# Fitting a minibinder to the acetyltransferase MW2476

The binder covers a patch of strands and loops on MW2476, a putative acetyltransferase from Staphylococcus aureus. The strands display hydrophobic side chains beside a lysine and an arginine, while the loops are rich in glycine.

Target sequence: MTEKEKMLAEKWYDANFDQYLINERARAKDICFELNHTRPSATNKRKELIDQLFQTTTDNVSISIPFDTDYGWNVKLGKNVYVNTNCYFMDGGQITIGDNVFIGPNCGFYTATHPLNFHHRNEGFEKAGPIHIGSNTWFGGHVAVLPGVTIGEGSVIGAGSVVTKDIPPHSLAVGNPCKVVRKIDNDLPSETLNDETIK

Starting binder, 63 residues: MTEKEKRSKALREKFPKSSVEELMAEINEAADQIEKTTSPKKKEEWQDTAEIALEYFEKKLFR

Modelled complex:
Amino acid sequence: MTEKEKMLAEKWYDANFDQYLINERARAKDICFELNHTRPSATNKRKELIDQLFQTTTDNVSISIPFDTDYGWNVKLGKNVYVNTNCYFMDGGQITIGDNVFIGPNCGFYTATHPLNFHHRNEGFEKAGPIHIGSNTWFGGHVAVLPGVTIGEGSVIGAGSVVTKDIPPHSLAVGNPCKVVRKIDNDLPSETLNDETIK
Amino acid sequence: MTEKEKRSKALREKFPKSSVEELMAEINEAADQIEKTTSPKKKEEWQDTAEIALEYFEKKLFR
Repeated sequence: MTEKEKMLAEKWYDANFDQYLINERARAKDICFELNHTRPSATNKRKELIDQLFQTTTDNVSISIPFDTDYGWNVKLGKNVYVNTNCYFMDGGQITIGDNVFIGPNCGFYTATHPLNFHHRNEGFEKAGPIHIGSNTWFGGHVAVLPGVTIGEGSVIGAGSVVTKDIPPHSLAVGNPCKVVRKIDNDLPSETLNDETIK
Repeated sequence: MTEKEKRSKALREKFPKSSVEELMAEINEAADQIEKTTSPKKKEEWQDTAEIALEYFEKKLFR
């Protein structure tokens, strides 16, 4: 198996010395550099760079700069995804994001880990657990999502949270470690939103 | 005013004066208590606390 195949199979892989993976990260970082130095008003150029980075035609995806990712091609995006400033997608493991997702500033999705034993770690090996983000989710700012986490659709992750375990659908979860504090009623609203209907 | 309303008002007077660190501590404590408590009434009180503390935490984090 190639190191890329091992990475995608969630096996220990050589991220540091494999020339193919080194080159793929360099490709992504060069695109991120260009994106991060492109005026926000240059909407066509930014779309082009975003599509190049993720190697697909994105559908209504907005990314505020700066933005960083390791590979780009290992991120799968639904439509209507908004990513606020200073976010990092560590996509050694696959990051899947559904439709209608709002990601606050300074969020990180961290799929990769190293061995705890430093002799093994110094050999350059990583292991990646994928992250799955359900549709209709909202992340407050400064959220860290750890390897292998699934966040169910319709859930809200409060600002400053460290998400160490799966979050069920339709849940408000907060804290470090992040815990569910309330179910969210995501039924169609019977009332127009105003100060009396906001809880 | 109900007890819930009194408690909410007190929190909304306290939390604007709290630091980012104090607000996160409030959030973590409330989340821990929600996990532990068996009283539906106490659980709701902690849920309200967590949500109000989060509101003020977000205001400080993004200002």

The binder's second helix runs past target G160, V174, N176, K179 and V181. Its third reaches from target R182 and L172, across A159, to H142 and P105. All structures and effects on binding here are computed, not measured. Each design is made from, and compared with, the best so far, called the parent.

## M24H and I34M

What do histidine and methionine do on helix 2? They are predicted to be harmful. In the parent, M24 rests on target G160 and I34 on target V181; the edited binder cannot be placed reliably. A polar ring or a more flexible chain may suit these contacts poorly.

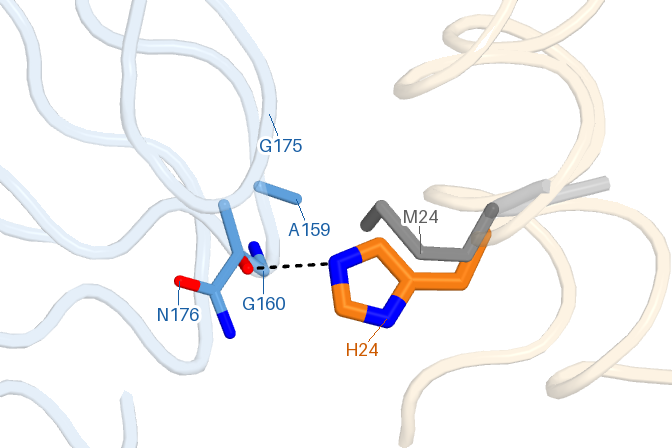
M24H near target G160 and G175, with the old side chain gray, the new one orange and target residues blue. The close-ups each come from a single predicted structure, whose polar contacts are dashed; the text counts only contacts that most of the models share.

## A50V and E58W

How does helix 3 respond to extra bulk? Predicted affinity probably falls. Binder A50 only grazes target V181, and E58 lies against target A159. The larger replacements may crowd these spots, but their placement is too uncertain to tell.

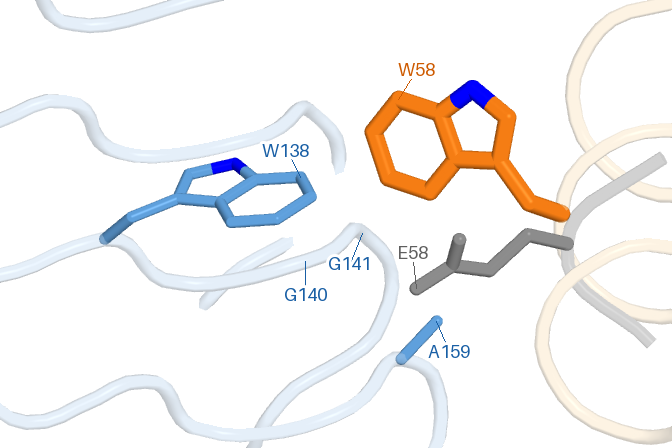
E58W with target W138, G140, G141 and A159.

## N28Y and E51Y

What about a tyrosine on each contacting helix? The design is predicted to bind worse. It gives up N28's hydrogen bond to the backbone of target N176 and E51's salt bridge with target R182. No dependable pose emerges, and neither edit can be singled out.

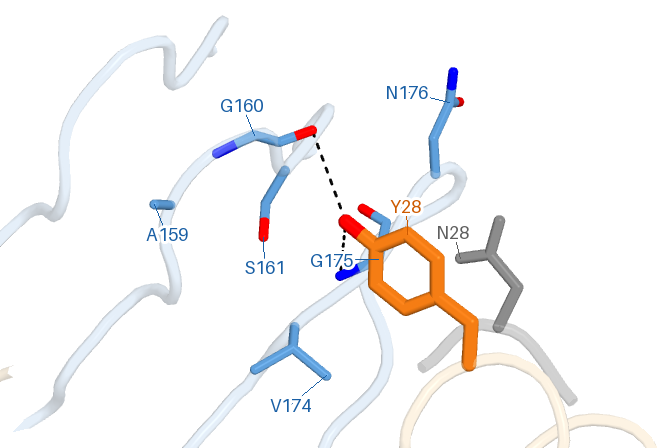
N28Y beside target G160, V174, G175 and N176.

## N28H and L54Y

How do rings at positions 28 and 54 fare? They are expected to reduce affinity. The parent's N28 and L54 approach the target backbone at N176 and G158, where rings might fit awkwardly, though the new contacts are unresolved.

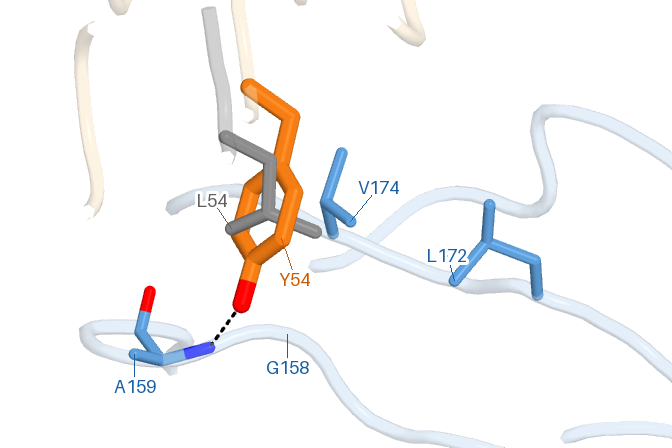
L54Y with target G158, A159, L172 and V174.

## E35W, E51Y and L61N

What if two glutamates turn aromatic and a leucine turns polar? The combination is predicted to be damaging. It removes the charges paired with target K179 and R182, along with the leucine against target H142. With no trustworthy pose, any of these could be responsible.

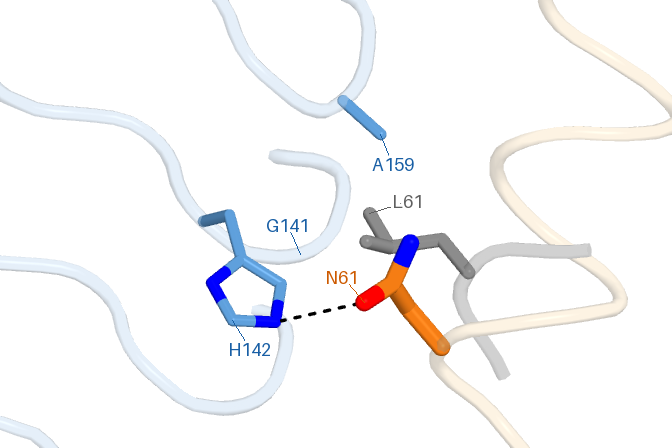
L61N near target G141, H142 and A159.

## Q47E and E51D

What follows from two conservative edits near target R182? Predicted affinity falls, and the pose becomes uncertain. Binder Q47 hydrogen-bonds to the backbone of target V181, and glutamate lacks its amide donor. Aspartate keeps E51's charge but may not reach target L172.

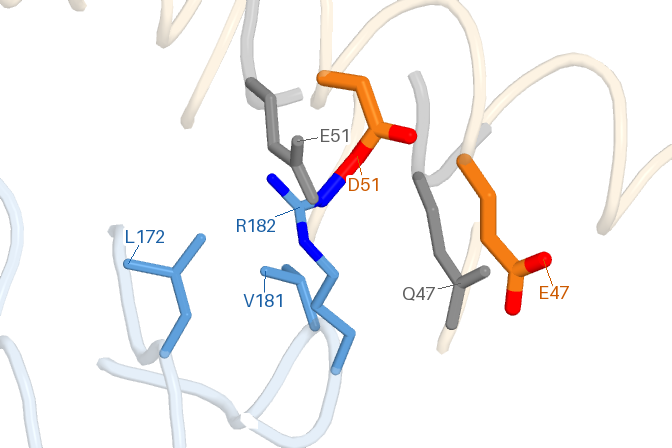
Q47E and E51D facing target L172, V181 and R182.

## A31L and L54N

What happens when one helix gains a leucine and another loses one? The exchange is predicted to be tolerated, without gain, so the parent stays. L31 keeps the contact with target K179 and adds V174, while N54 touches target V174 instead of G158.

Elsewhere, binder M24, I27 and N28 lose their contacts, while Q47 settles against target V181 and E58 bonds to the backbone of target A159. These shifts may roughly cancel.

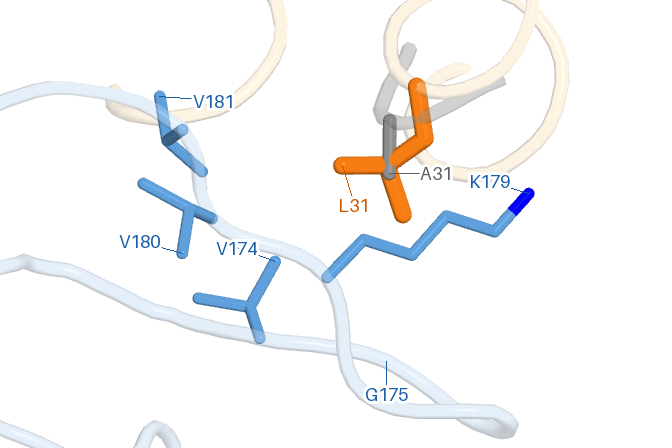
A31L among target V174, K179 and V181.

## I34V, E51M and F62L

How does the binder take two smaller hydrophobic residues and a methionine? Predicted affinity is about unchanged, and the parent is kept. Originally, I34 meets target V181, E51 meets L172 and R182, and F62 meets P105 and G141. The new pose is unreliable, so contacts cannot explain the result.

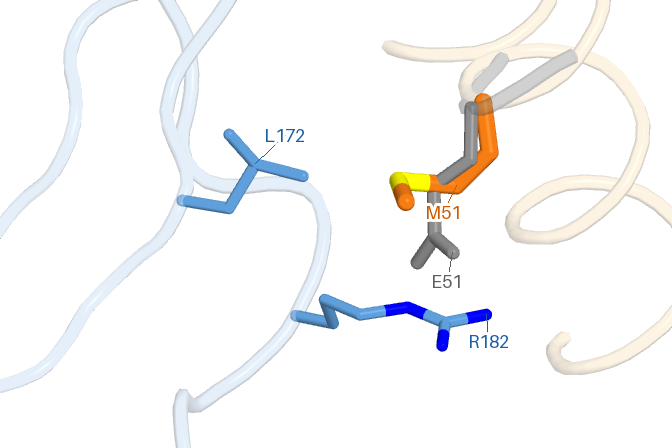
E51M beside target L172 and R182.

## K4R and A31V

What do an arginine on helix 1 and a valine on helix 2 bring? They are predicted to be slightly helpful, and both are carried forward. Like the alanine, V31 lies against target K179, while Q47 and E51 gain packing with target V181, and L54 with target V174. Unlike the lysine, R4 sits near the like charge of target R182. A snugger fit may outweigh that repulsion.

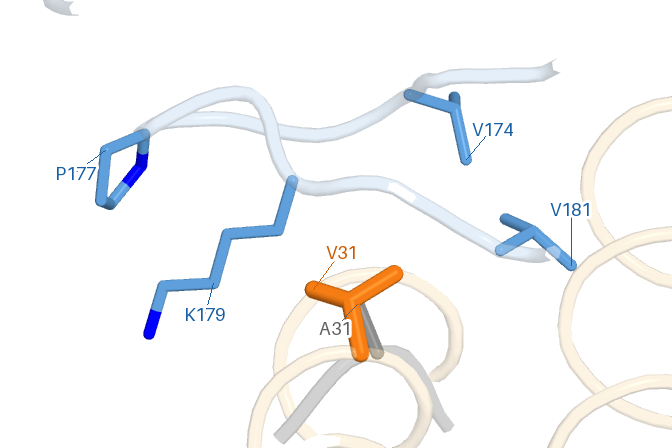
A31V with target V174, P177, K179 and V181.

## V31E, E35D and F57M

What comes of rearranging charges on helix 2 while replacing a ring on helix 3? Predicted affinity falls steeply. In the parent, V31 and E35 press against target K179, E35 pairs with its charge, and F57 covers target A159 and G160. No clear pose remains, suggesting that extra negative charge cannot make up for altered shape.

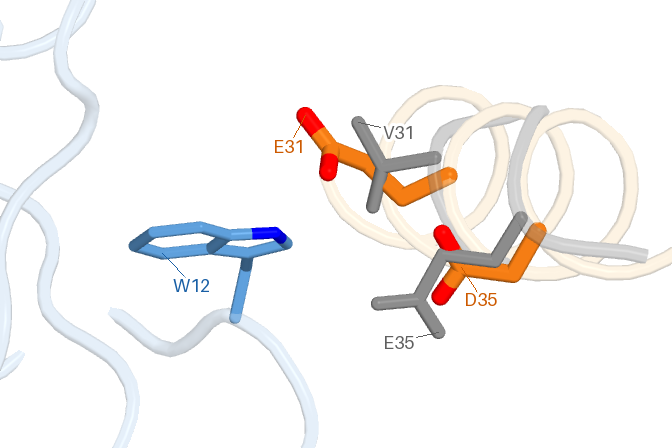
V31E and E35D, with the old binder laid onto the new pose and target W12 drawn.

## K6R and R63Q

Do edits on helix 1 and at the binder's tail matter? They are expected to enhance affinity, and both join the parent. Neither position touches the target steadily before or after, so contacts leave the gain unexplained.

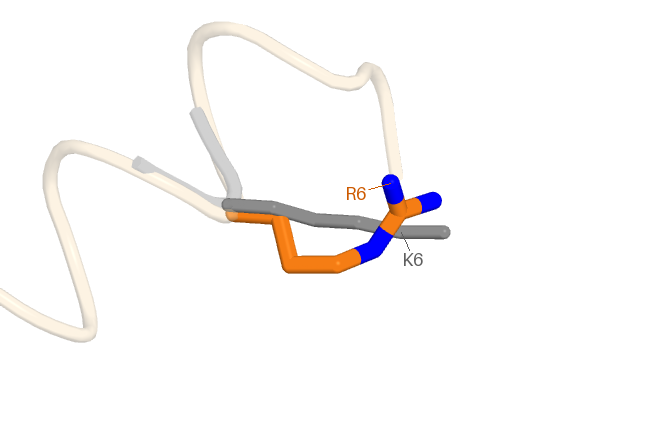
K6R, with no target residue near enough to draw.

## K9L, V20L and F57Y

What is the effect of two leucines and a tyrosine? The design is predicted to bind far better and becomes the parent. Y57 covers target A159 and G160 just as phenylalanine does, and positions 9 and 20 still make no steady target contact. Leucine favors helices and might stabilize the binder, or the new hydroxyl might help, but the contributions cannot be separated.

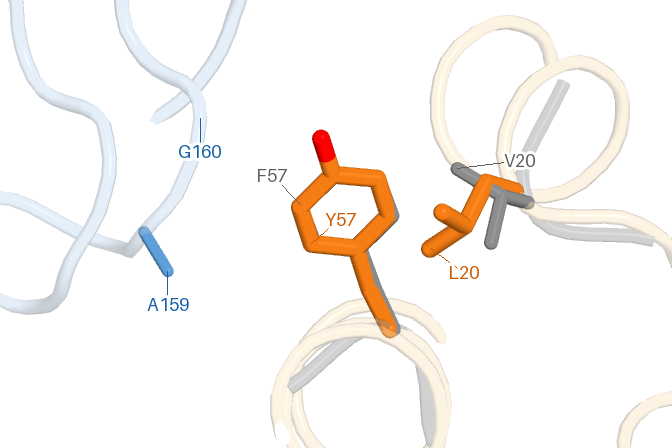
F57Y and V20L, shown with target A159 and G160.

## R6K and I34V

What if lysine returns at position 6 and position 34 shrinks? The pair is predicted to be harmless but offers no advance, so it is not kept. V34 retains isoleucine's contact with target V181. Among other shifts, binder D48 gains a salt bridge with target R182, perhaps offset by binder R4 approaching that same positive charge.

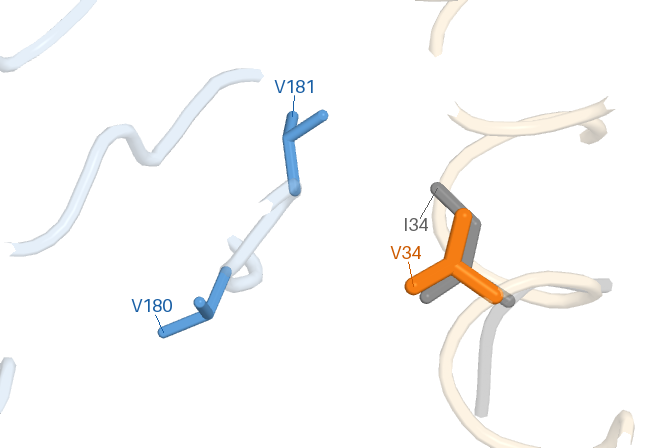
I34V next to target V180 and V181.

## I34W and E35Y

How do adjacent aromatic residues fare on helix 2? They are predicted to be severely damaging. They replace the compact contact with target V181 and the salt bridge with target K179, and the binder has no settled placement. Crowding, lost charge pairing or both are plausible causes.

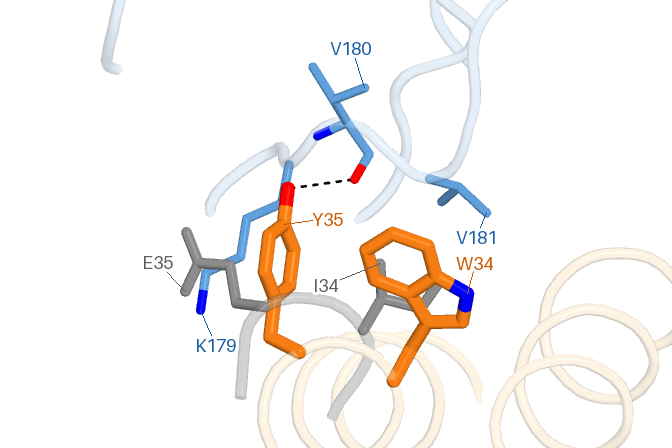
I34W and E35Y by target K179, V180 and V181.

## Q47W, E51D and F62H

What results from edits spread along helix 3? The design is predicted to bind far worse. Tryptophan replaces the amide bonded to target V181, aspartate shortens the reach toward target L172 and R182, and histidine makes the ring by target P105 more polar. The pose is too doubtful to show which matters most.

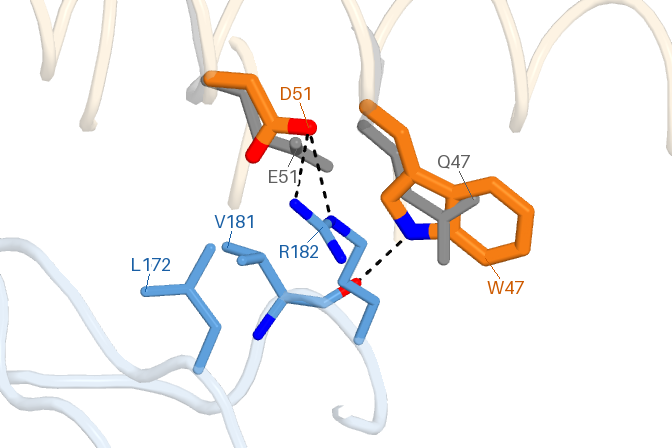
Q47W and E51D with target L172, V181 and R182.

## I27M and E51F

What do methionine at 27 and phenylalanine at 51 change? Predicted affinity stays about level, and the parent stands. M27 preserves the contact with target V174. F51 still touches target L172 but loses V181 and the salt bridge with R182, which suggests that this bridge is dispensable here.

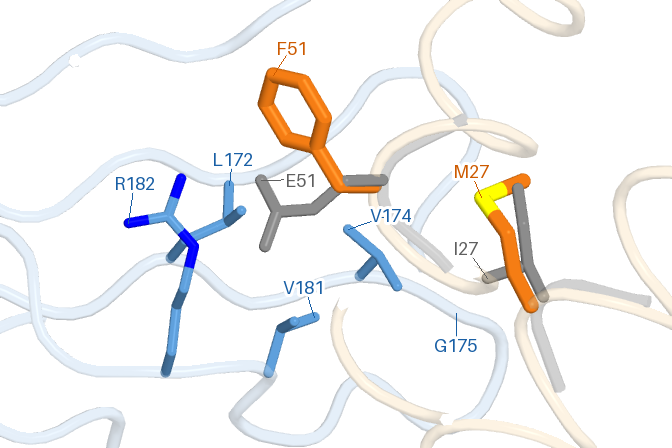
I27M and E51F near target L172, V174, V181 and R182.

## The resulting binder

The best design carries K4R, K6R, K9L, V20L, A31V, F57Y and R63Q. It is predicted to bind far better than the start, with a confidently modelled interface.

Final sequence: MTERERRSLALREKFPKSSLEELMAEINEAVDQIEKTTSPKKKEEWQDTAEIALEYYEKKLFQ

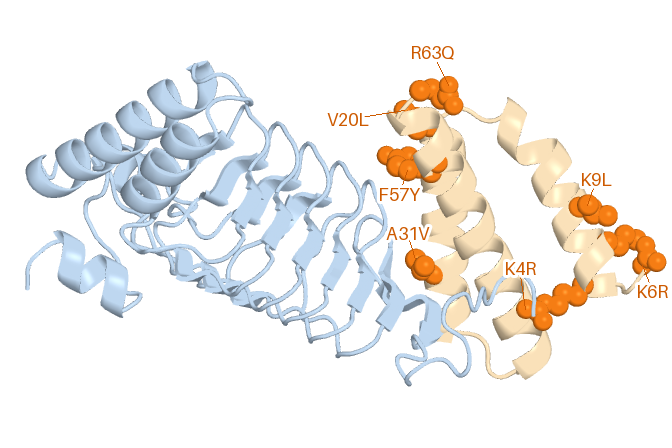
The whole final complex, with the target pale blue, the binder pale orange and side chains that differ from the start as orange spheres.

## What this target wants

Along the target's strands, the predictions favor modest hydrophobic side chains: binder I27 and L54 on V174, V31 against K179, and isoleucine or valine at 34 on V181. Over the target's loops, the best design places M24 on G160, Y57 across A159 and G160, and L61 and F62 near H142. Positions away from the interface also deserve attention, since they can raise predicted affinity.

The favored polar pattern pairs binder D32 and E35 with target K179 and offers the amides of N28 and Q47 to the target backbone. Position 51 can be glutamate or, in some combinations, methionine or phenylalanine.

The predictions argue against rings at 28, tryptophan at 34, glutamate at 31, aspartate or tyrosine at 51, and replacing E35 or Q47. Each of these appears only alongside other edits, so each warning remains an inference.